# Fitting a nanobody to a strand of dihydrodipicolinate reductase

A loop lysine, its long side chain tipped with positive charge, marked one end of this site on 4-hydroxy-tetrahydrodipicolinate reductase from unclassified Flavobacteriales. Just beyond it ran a strand with backbone groups available for hydrogen bonding. Every structure, and every gain, loss or tie described here, was computed rather than measured.

Target sequence: MKIGLLGYGKMGKEVEKKILQKGYSVAFKINSKNTKDLNSSTLKKSDVVIEFSNPEIAFQNIKFCIENQTPIVCGTTGWLDKINDVAKLCKTHNGTVLHAPNFSIGMNLFFEINNYMSKLMKNKNYDILIEETHHHMKKDSPSGTAIKISNDIKKIQLNAKEKIHIVSKRIGDVKGEHTVKYISEFDDIYISHKANNRQGFASGALLAAEFIQNKKGIFTMADVINNI

Starting nanobody: QVQLVESGGGLVQAGGSLRLSCAASGFTVSEYIMGWYRQAPGKEREFVAAIVGRRGPIYYADSVKGRFTISRDNAKNTVYLQMNSLKPEDTAVYYCAVGLYIDPDDGNSPDYWGQGTQVTVSS

Structure prediction before any mutation:
């Protein structure tokens, strides 16, 4: 399998390590300094693209891959207001996109556990607190993962009266930790996920690439988790 | 309509104690994250302590752990900061704050702020 990298920062480098460990090859690497090298000819060197960039250019990268019949795994957030445009492009061009805020298999299993717990805990008089911890260099606060956890609880607990509190911490080189705490007068119930390294995220992105290589349509990590 | 009124500041000798109060109106303190922040002259506002919701945990900055205690009286809709073993480094304007989200490393993360009360610790 030949994989193109759109975006070659810290996460792109971790994904490259996993690609090479798996015995795959890197077809191209695009960063901010060589964006002109991205064209249809370059794109056709790859079987699938993995994209980590910024919200301003993520949609254009997705659009370009769809128009060229190249499956794309997108790890960039902040473009989902354009998800309907992406759906139309995929239908028109018979394209393939997988997008996720987090590619960790464990984190995506945690999202499923969170959903089930939220359903059980609805209207049981528990206060809800999300604690998230990341390295001190992380700029988004709360994290996109913490926001997703909160929104998933709200969606399942429709019309629930409980407020959801979020506390962020920025500590050294912590890779990411999210705890959902249900707190009552009599007991507390927690679920937690901690990333030990970036390789779990990179491993999940590669698994997503393998999953969509020969598929058509729009996918998420939930689709990967449920079909492997 | 949201209002936070701090009181209890003043001048105190090193090693002494003060209790700050934050009277809240326009919302119920037990439904939110209530926090204390401080700003020394020429410095950015920094986190001191927070109490989360009805039964949530309490958080402290490392510099005040073991010396400061945050507490709440729900009947009076009031949050307190008991400050013991005060040091000259604790000299600052102390602010009460409220939100549904806090980041202790971002002195501006709370949504609403009180006017502040001066604490001065003499050596």
């Amino acid at each position: 399998m030949k994989i193109g990298l759109l975006g070659y920062g810290k996460m792109g480098k971790e994904v490259e390590k996993k690609i090479l460990q798996k015995g795959y090859s890197v077809a191209f690497k695009i960063n901010s300094k060589n964006t002109k090298d991205l064209n249809s000819s370059t794109l056709k060197k790859s079987d699938v693209v993995i994209e980590f960039s910024n919200p301003e250019i993520a949609f254009q990268n997705i659009k370009f891959c769809i128009e060229n019949q190249t499956p794309i795994v997108c790890g960039t957030t902040g473009w989902l207001d354009k998800i309907n445009d992406v759906a139309k492009l995929c239908k028109t061009h018979n394209g393939t996109v997988l997008h996720a805020p987090n590619f960790s298999i464990g984190m995506n299993l945690f999202f499923e556990i969170n959903n089930y717990m939220s359903k059980l805990m609805k209207n049981k008089n528990y206060d809800i607190l999300i604690e998230e911890t990341h390295h001190h260099m992380k700029k988004d606060s709360p994290s996109g993962t913490a926001i997703k956890i909160s929104n998933d609880i709200k969606k399942i607990q429709l019309n629930a009266k409980e407020k959801i509190h979020i506390v962020s911490k920025r500590i050294g080189d912590v890779k990411g930790e999210h705890t959902v705490k249900y707190i009552s007068e009599f007991d507390d119930i927690y679920i937690s996920h901690k990333a030990n390294n970036r390789q779990g995220f990179a491993s999940g992105a590669l698994l997503a690439a393998e999953f969509i290589q020969n598929k058509k349509g729009i996918f998420t990590m939930a689709d990967v988790i449920n079909n492997i | 309509q949201v209002q936070l009124v701090e009181s209890g500041g003043g001048l105190v000798q090193a090693g002494g104690s003060l209790r700050l109060s934050c009277a809240a109106s326009g919302f119920t303190v037990s439904e939110y994250i209530m926090g204390w922040y401080r700003q020394a002259p020429g410095k950015e506002r920094e986190f001191v302590a927070a109490i989360v919701g009805r039964r949530g945990p309490i958080y402290y900055a490392d510099s005040v752990k073991g010396r400061f205690t945050i507490s709440r009286d729900n009947a009076k809709n009031t949050v307190y900061l008991q400050m013991n073993s005060l040091k000259p480094e604790d000299t600052a304007v102390y602010y009460c704050a409220v939100g549904l989200y806090i980041d202790p490393d971002d002195g501006n993360s709370p949504d609403y702020w009180g006017q502040g009360t001066q604490v001065t610790v003499s050596s």

Residues were numbered sequentially along each chain, without an antibody numbering scheme. The nanobody's CDR1 met target Lys163 and His165, CDR2 reached target Asp127 and Leu129, and CDR3 followed the strand from Ile166 to Arg170. Each candidate carried substitutions in the nanobody and was compared with the parent sequence, the best design up to that point.

## The central strand and its neighbors

The first candidate combined Y59K and L100W. In CDR2, Tyr59 had hydrogen-bonded to target Glu131 and rested against Val167 and Lys169. In CDR3, Leu100 had touched target Lys163 and paired its backbone with Ile166. Predicted binding was judged far worse. No reliable pose emerged, although a lysine near Lys169 and a bulky ring near Lys163 were both plausible liabilities.

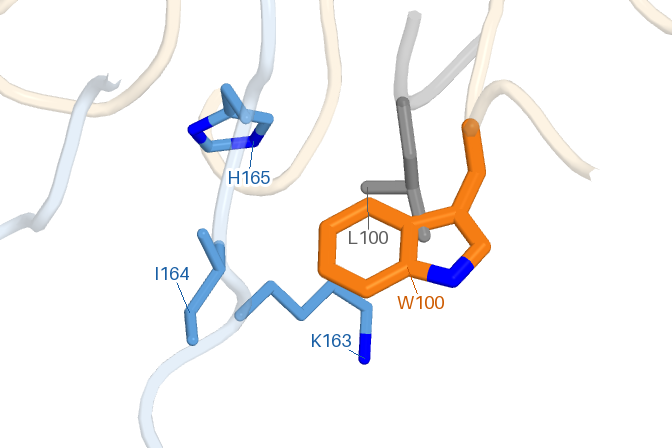
L100W is overlaid on the parent pose near Lys163, Ile164 and His165, with the old side chain gray, the new one orange and target residues blue. The close-ups each come from a single predicted structure, whose polar contacts are dashed; the text follows the consensus of the predictions, so the two can differ.

Y101P and I102V altered the middle of CDR3. Tyr101 had lain against target Ser141, Pro142, Ile166 and Ser168, hydrogen-bonding to both serines, while Ile102 had touched Val167 and formed backbone bonds with Ile166 and Ser168. The prediction was a much worse binder, whose position remained uncertain. Proline removed the aromatic ring and may also have distorted the strand pairing.

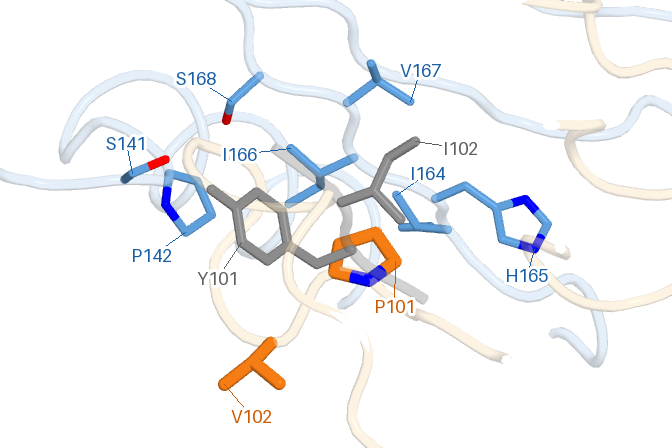
Y101P and I102V are overlaid on the parent pose beside target Ser141, Pro142 and Ile164 through Ser168.

Y32H replaced a CDR1 tyrosine lying against target Lys163, and Y59F removed the hydroxyl that bonded to Glu131. Together they strongly disfavored binding in the model. Without a dependable pose, contacts could not explain why such conservative substitutions cost so much.

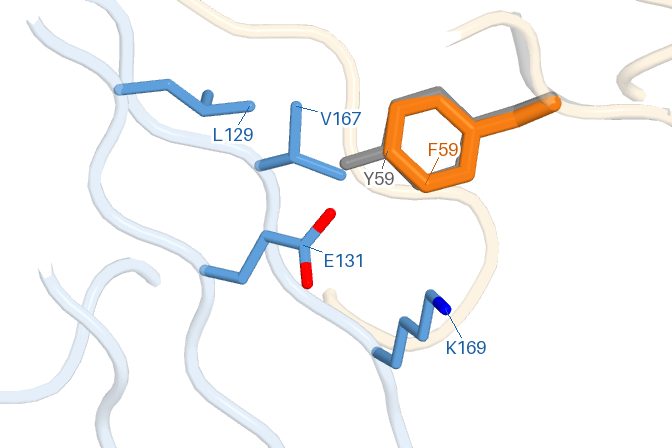
Y59F is overlaid on the parent pose near target Leu129, Glu131, Val167 and Lys169.

Y59L and Y101F removed the tyrosines that bonded to target Glu131 and to Ser141 and Ser168, respectively. This candidate was expected to grip more tightly, and it became the parent sequence. Phe101 kept the ring's packing without its hydrogen bonds, Leu59 only grazed Val167, and nanobody Val52 lost contact with target Leu129. These losses did not explain the gain, but they suggested that neither hydroxyl was essential.

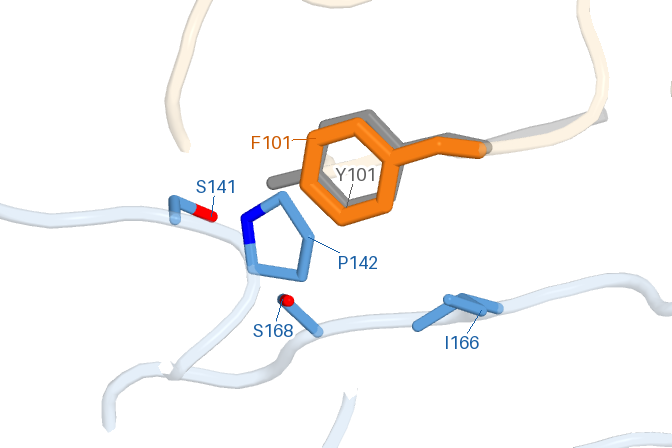
Y101F is shown against target Ser141, Pro142, Ile166 and Ser168.

## The polar flanks

I33K and D103R came next. Ile33 of CDR1 had rested on target His165, and Asp103 of CDR3 had bonded to Ser141 and touched Ser168. The modeled pair appeared to impair binding severely and could not be placed with confidence. Both substitutions added positive charge, probably a poor match for a stretch bearing Lys163, Lys169 and Arg170.

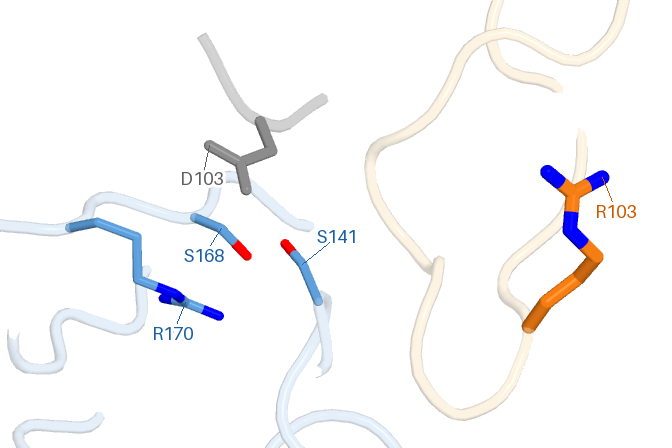
D103R is overlaid on the parent pose near target Ser141, Ser168 and Arg170.

The following candidate carried R55K and L100Q. In the parent sequence, Arg55 of CDR2 formed a salt bridge with target Asp127 and lay along Ile183, Ser184 and Glu185, while Leu100 touched Lys163. Computed binding was far worse, with no trustworthy pose. Lysine kept the charge but lacked arginine's broad, flat tip, and glutamine made a nonpolar contact polar. Either could have mattered.

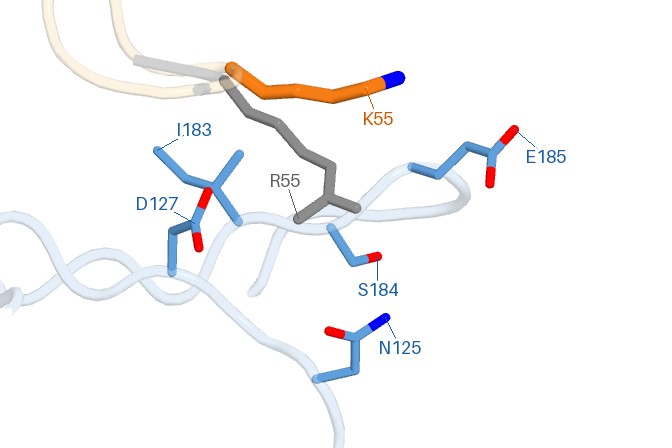
R55K is shown near target Asn125, Asp127, Ile183, Ser184 and Glu185.

Y32N and R54S shortened the tyrosine against target Lys163 and another CDR2 arginine bridging to Asp127. The result was a much poorer predicted binder that found no convincing placement. The smaller side chains probably gave up support on both flanks at once.

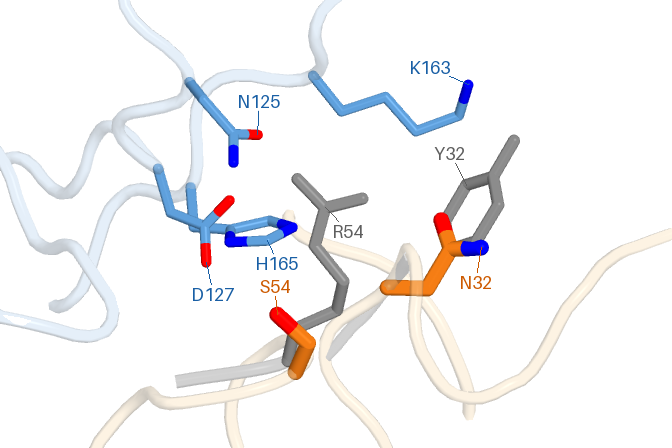
Y32N and R54S are overlaid on the parent pose near target Asn125, Asp127, Lys163 and His165.

## Around target Lys163 and His165

Y32R replaced the ring beside target Lys163, while F101Y restored the hydroxyl on the ring beside Ser141 and Pro142. The pair disfavored predicted binding. Tyr101 regained its hydrogen bonds to Ser141 and Ser168, but Arg32 put positive charge close to Lys163, and nanobody Glu31 lost its salt bridge to that lysine. Repulsion was a likely contributor, though neither substitution was tested alone.

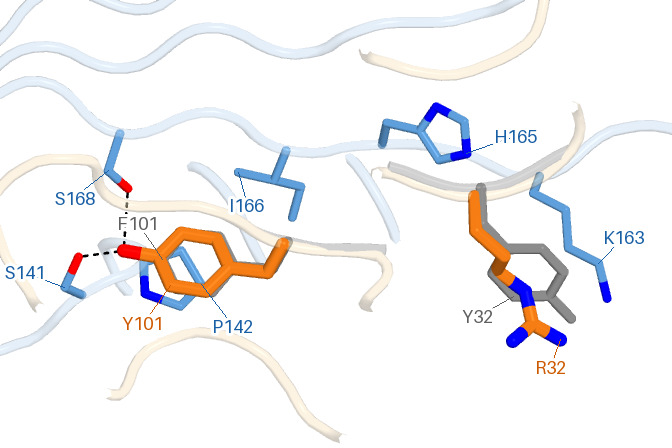
Y32R and F101Y are shown with target Ser141, Pro142, Lys163, His165, Ile166 and Ser168.

L59V shortened the leucine that brushed target Val167, and L100W enlarged the one against Lys163. This candidate was expected to hold the target far more loosely. Val59 made no lasting contact. Trp100 kept the backbone bond to Ile166 and touched both Lys163 and His165, but nanobody Glu31 lost its salt bridge and Tyr32 its packing with Lys163. The large ring may have crowded CDR1 away.

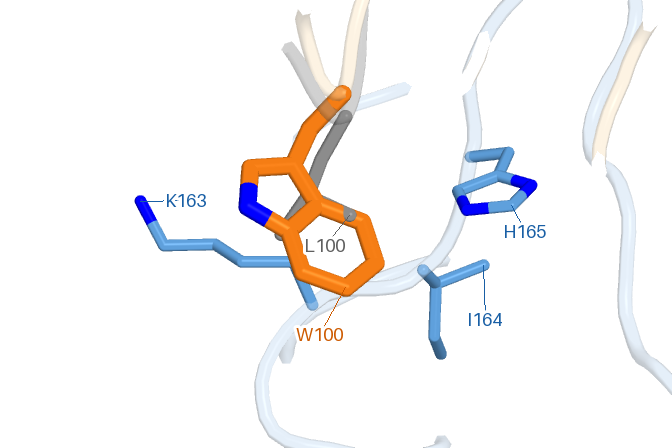
L100W is shown beside target Lys163, Ile164 and His165.

E31R and G53V were then combined. Glu31 had formed the salt bridge with target Lys163 and a backbone bond to His165, which Gly53 of CDR2 only skimmed. Modeled binding appeared badly impaired, and the pose was unresolved. Charge reversal probably turned attraction into repulsion, while valine added bulk where there had been no side chain.

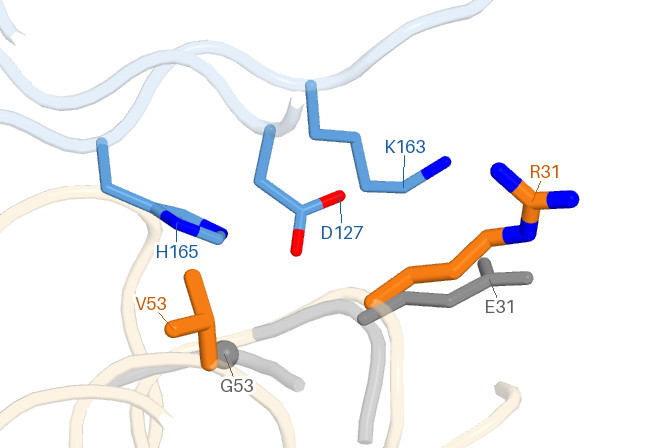
E31R and G53V are overlaid on the parent pose near target Asp127, Lys163 and His165.

Another candidate paired Y32R with G53V, changing the ring on target Lys163 and the glycine near His165. Its predicted binding was judged far worse, with no secure placement. Both candidates containing Val53 also put arginine near Lys163, so the valine's own effect remained unknown.

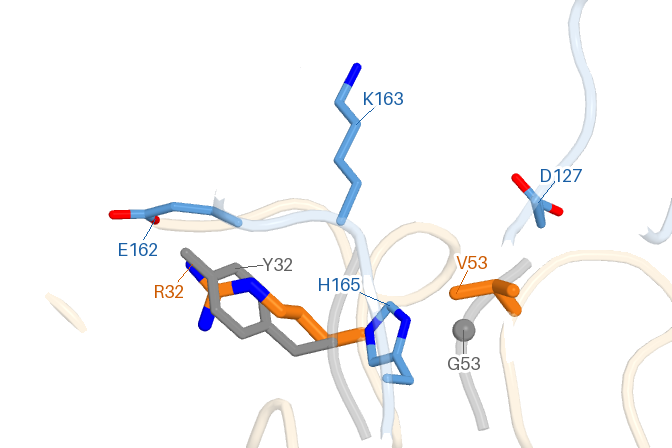
Y32R and G53V are shown near target Asp127, Glu162, Lys163 and His165.

L100V shortened the side chain on target Lys163, and D103E lengthened the one bonded to Ser141. The calculation gave a much worse binder without a credible pose. Each substitution preserved chemical character, suggesting that reach or shape mattered at one or both positions.

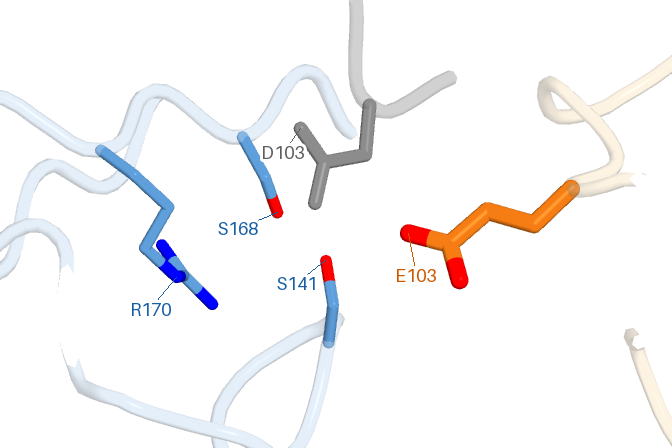
D103E is overlaid on the parent pose near target Ser141, Ser168 and Arg170.

I33H and V52W put rings in place of the compact aliphatic residues resting on target His165. They strongly disfavored computed binding, and no clear arrangement was found. The space around the histidine may have been too tight for them.

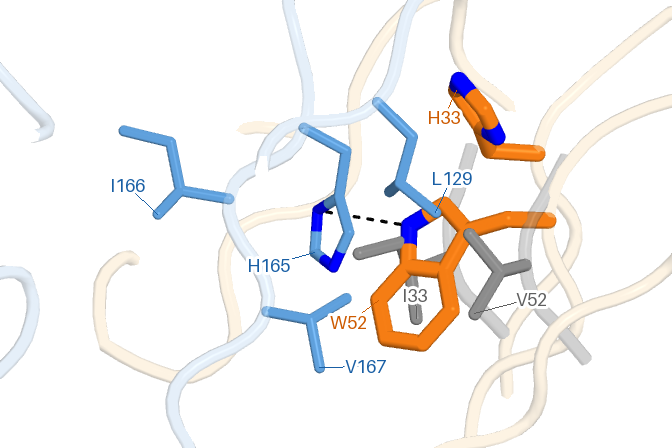
I33H and V52W are shown near target Leu129, His165, Ile166 and Val167.

## From target Val167 to Arg170

P104L and D105N changed CDR3 residues that, in the parent sequence, made only glancing contact with target Ser168 and Arg170, respectively. The candidate was predicted to grip more tightly and became the new parent. Leu104 packed against Val167 and Lys169 and formed a backbone hydrogen bond with Ser168. Asn105 rested on Arg170 and bonded to its backbone. In CDR2, Val52 regained target Leu129, and Arg55 added hydrogen bonds involving backbone groups with Asn125 and Asp127. Proline lacks an amide hydrogen, so replacing it plausibly extended the strand pairing, though the two substitutions shared the credit.

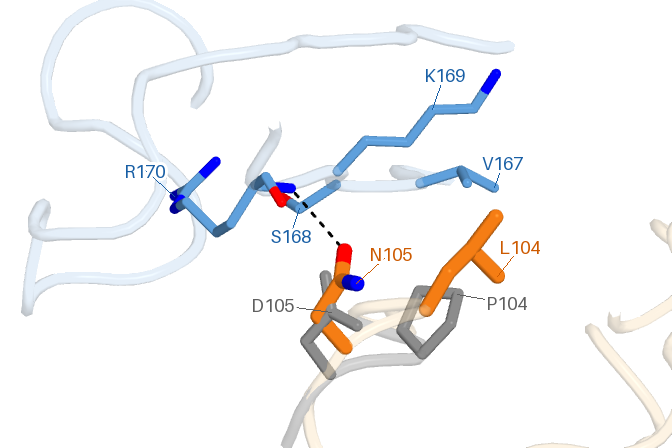
P104L and D105N are shown along target Val167, Ser168, Lys169 and Arg170.

L59T replaced the leucine now packed on target Val167, and N105D returned aspartate to the position against Arg170. The modeled pair appeared to impair binding. Asp105 kept the asparagine's contacts, whereas Thr59 had no persistent partner and nanobody Arg55 lost its packing on target Glu185. Like valine, threonine may have been too short to reach Val167, although a cost from N105D could not be excluded.

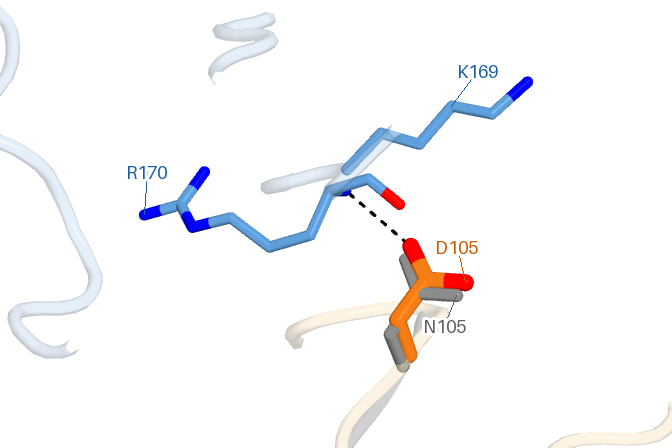
N105D is shown beside target Lys169 and Arg170.

## The interface as a whole

The best design carried Y59L, Y101F, P104L and D105N. Its predicted binding was far better than that of the starting nanobody, and its modeled interface was moderately confident.

Final nanobody: QVQLVESGGGLVQAGGSLRLSCAASGFTVSEYIMGWYRQAPGKEREFVAAIVGRRGPILYADSVKGRFTISRDNAKNTVYLQMNSLKPEDTAVYYCAVGLFIDLNDGNSPDYWGQGTQVTVSS

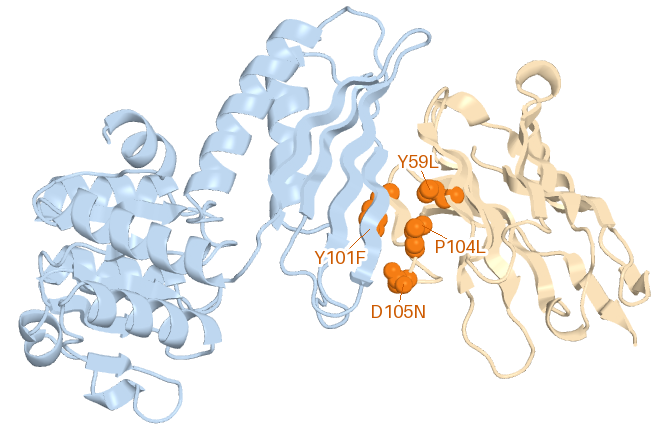
The whole final complex is shown with the target pale blue, the nanobody pale orange and side chains that differ from the start as orange spheres.

Because substitutions came in pairs, the preferences at individual positions were inferences. The predictions favored a CDR3 whose backbone paired with target Ile166 and Ser168 through Leu100, Ile102 and Leu104. They favored an aromatic ring at 101 against target Pro142, short polar side chains at 103 and 105 for Ser141 and the Arg170 backbone, and leucines at 59 and 104 to cover Val167.

On the flanks, the favored design surrounded target Lys163 with Glu31, Tyr32 and Leu100, met His165 with compact Ile33 and Val52, and offered Arg54 and Arg55 to Asp127. The predictions argued against added positive charge near the target's basic residues, extra bulk around Lys163 and His165, side chains too short to reach Val167, and proline within the paired stretch of CDR3.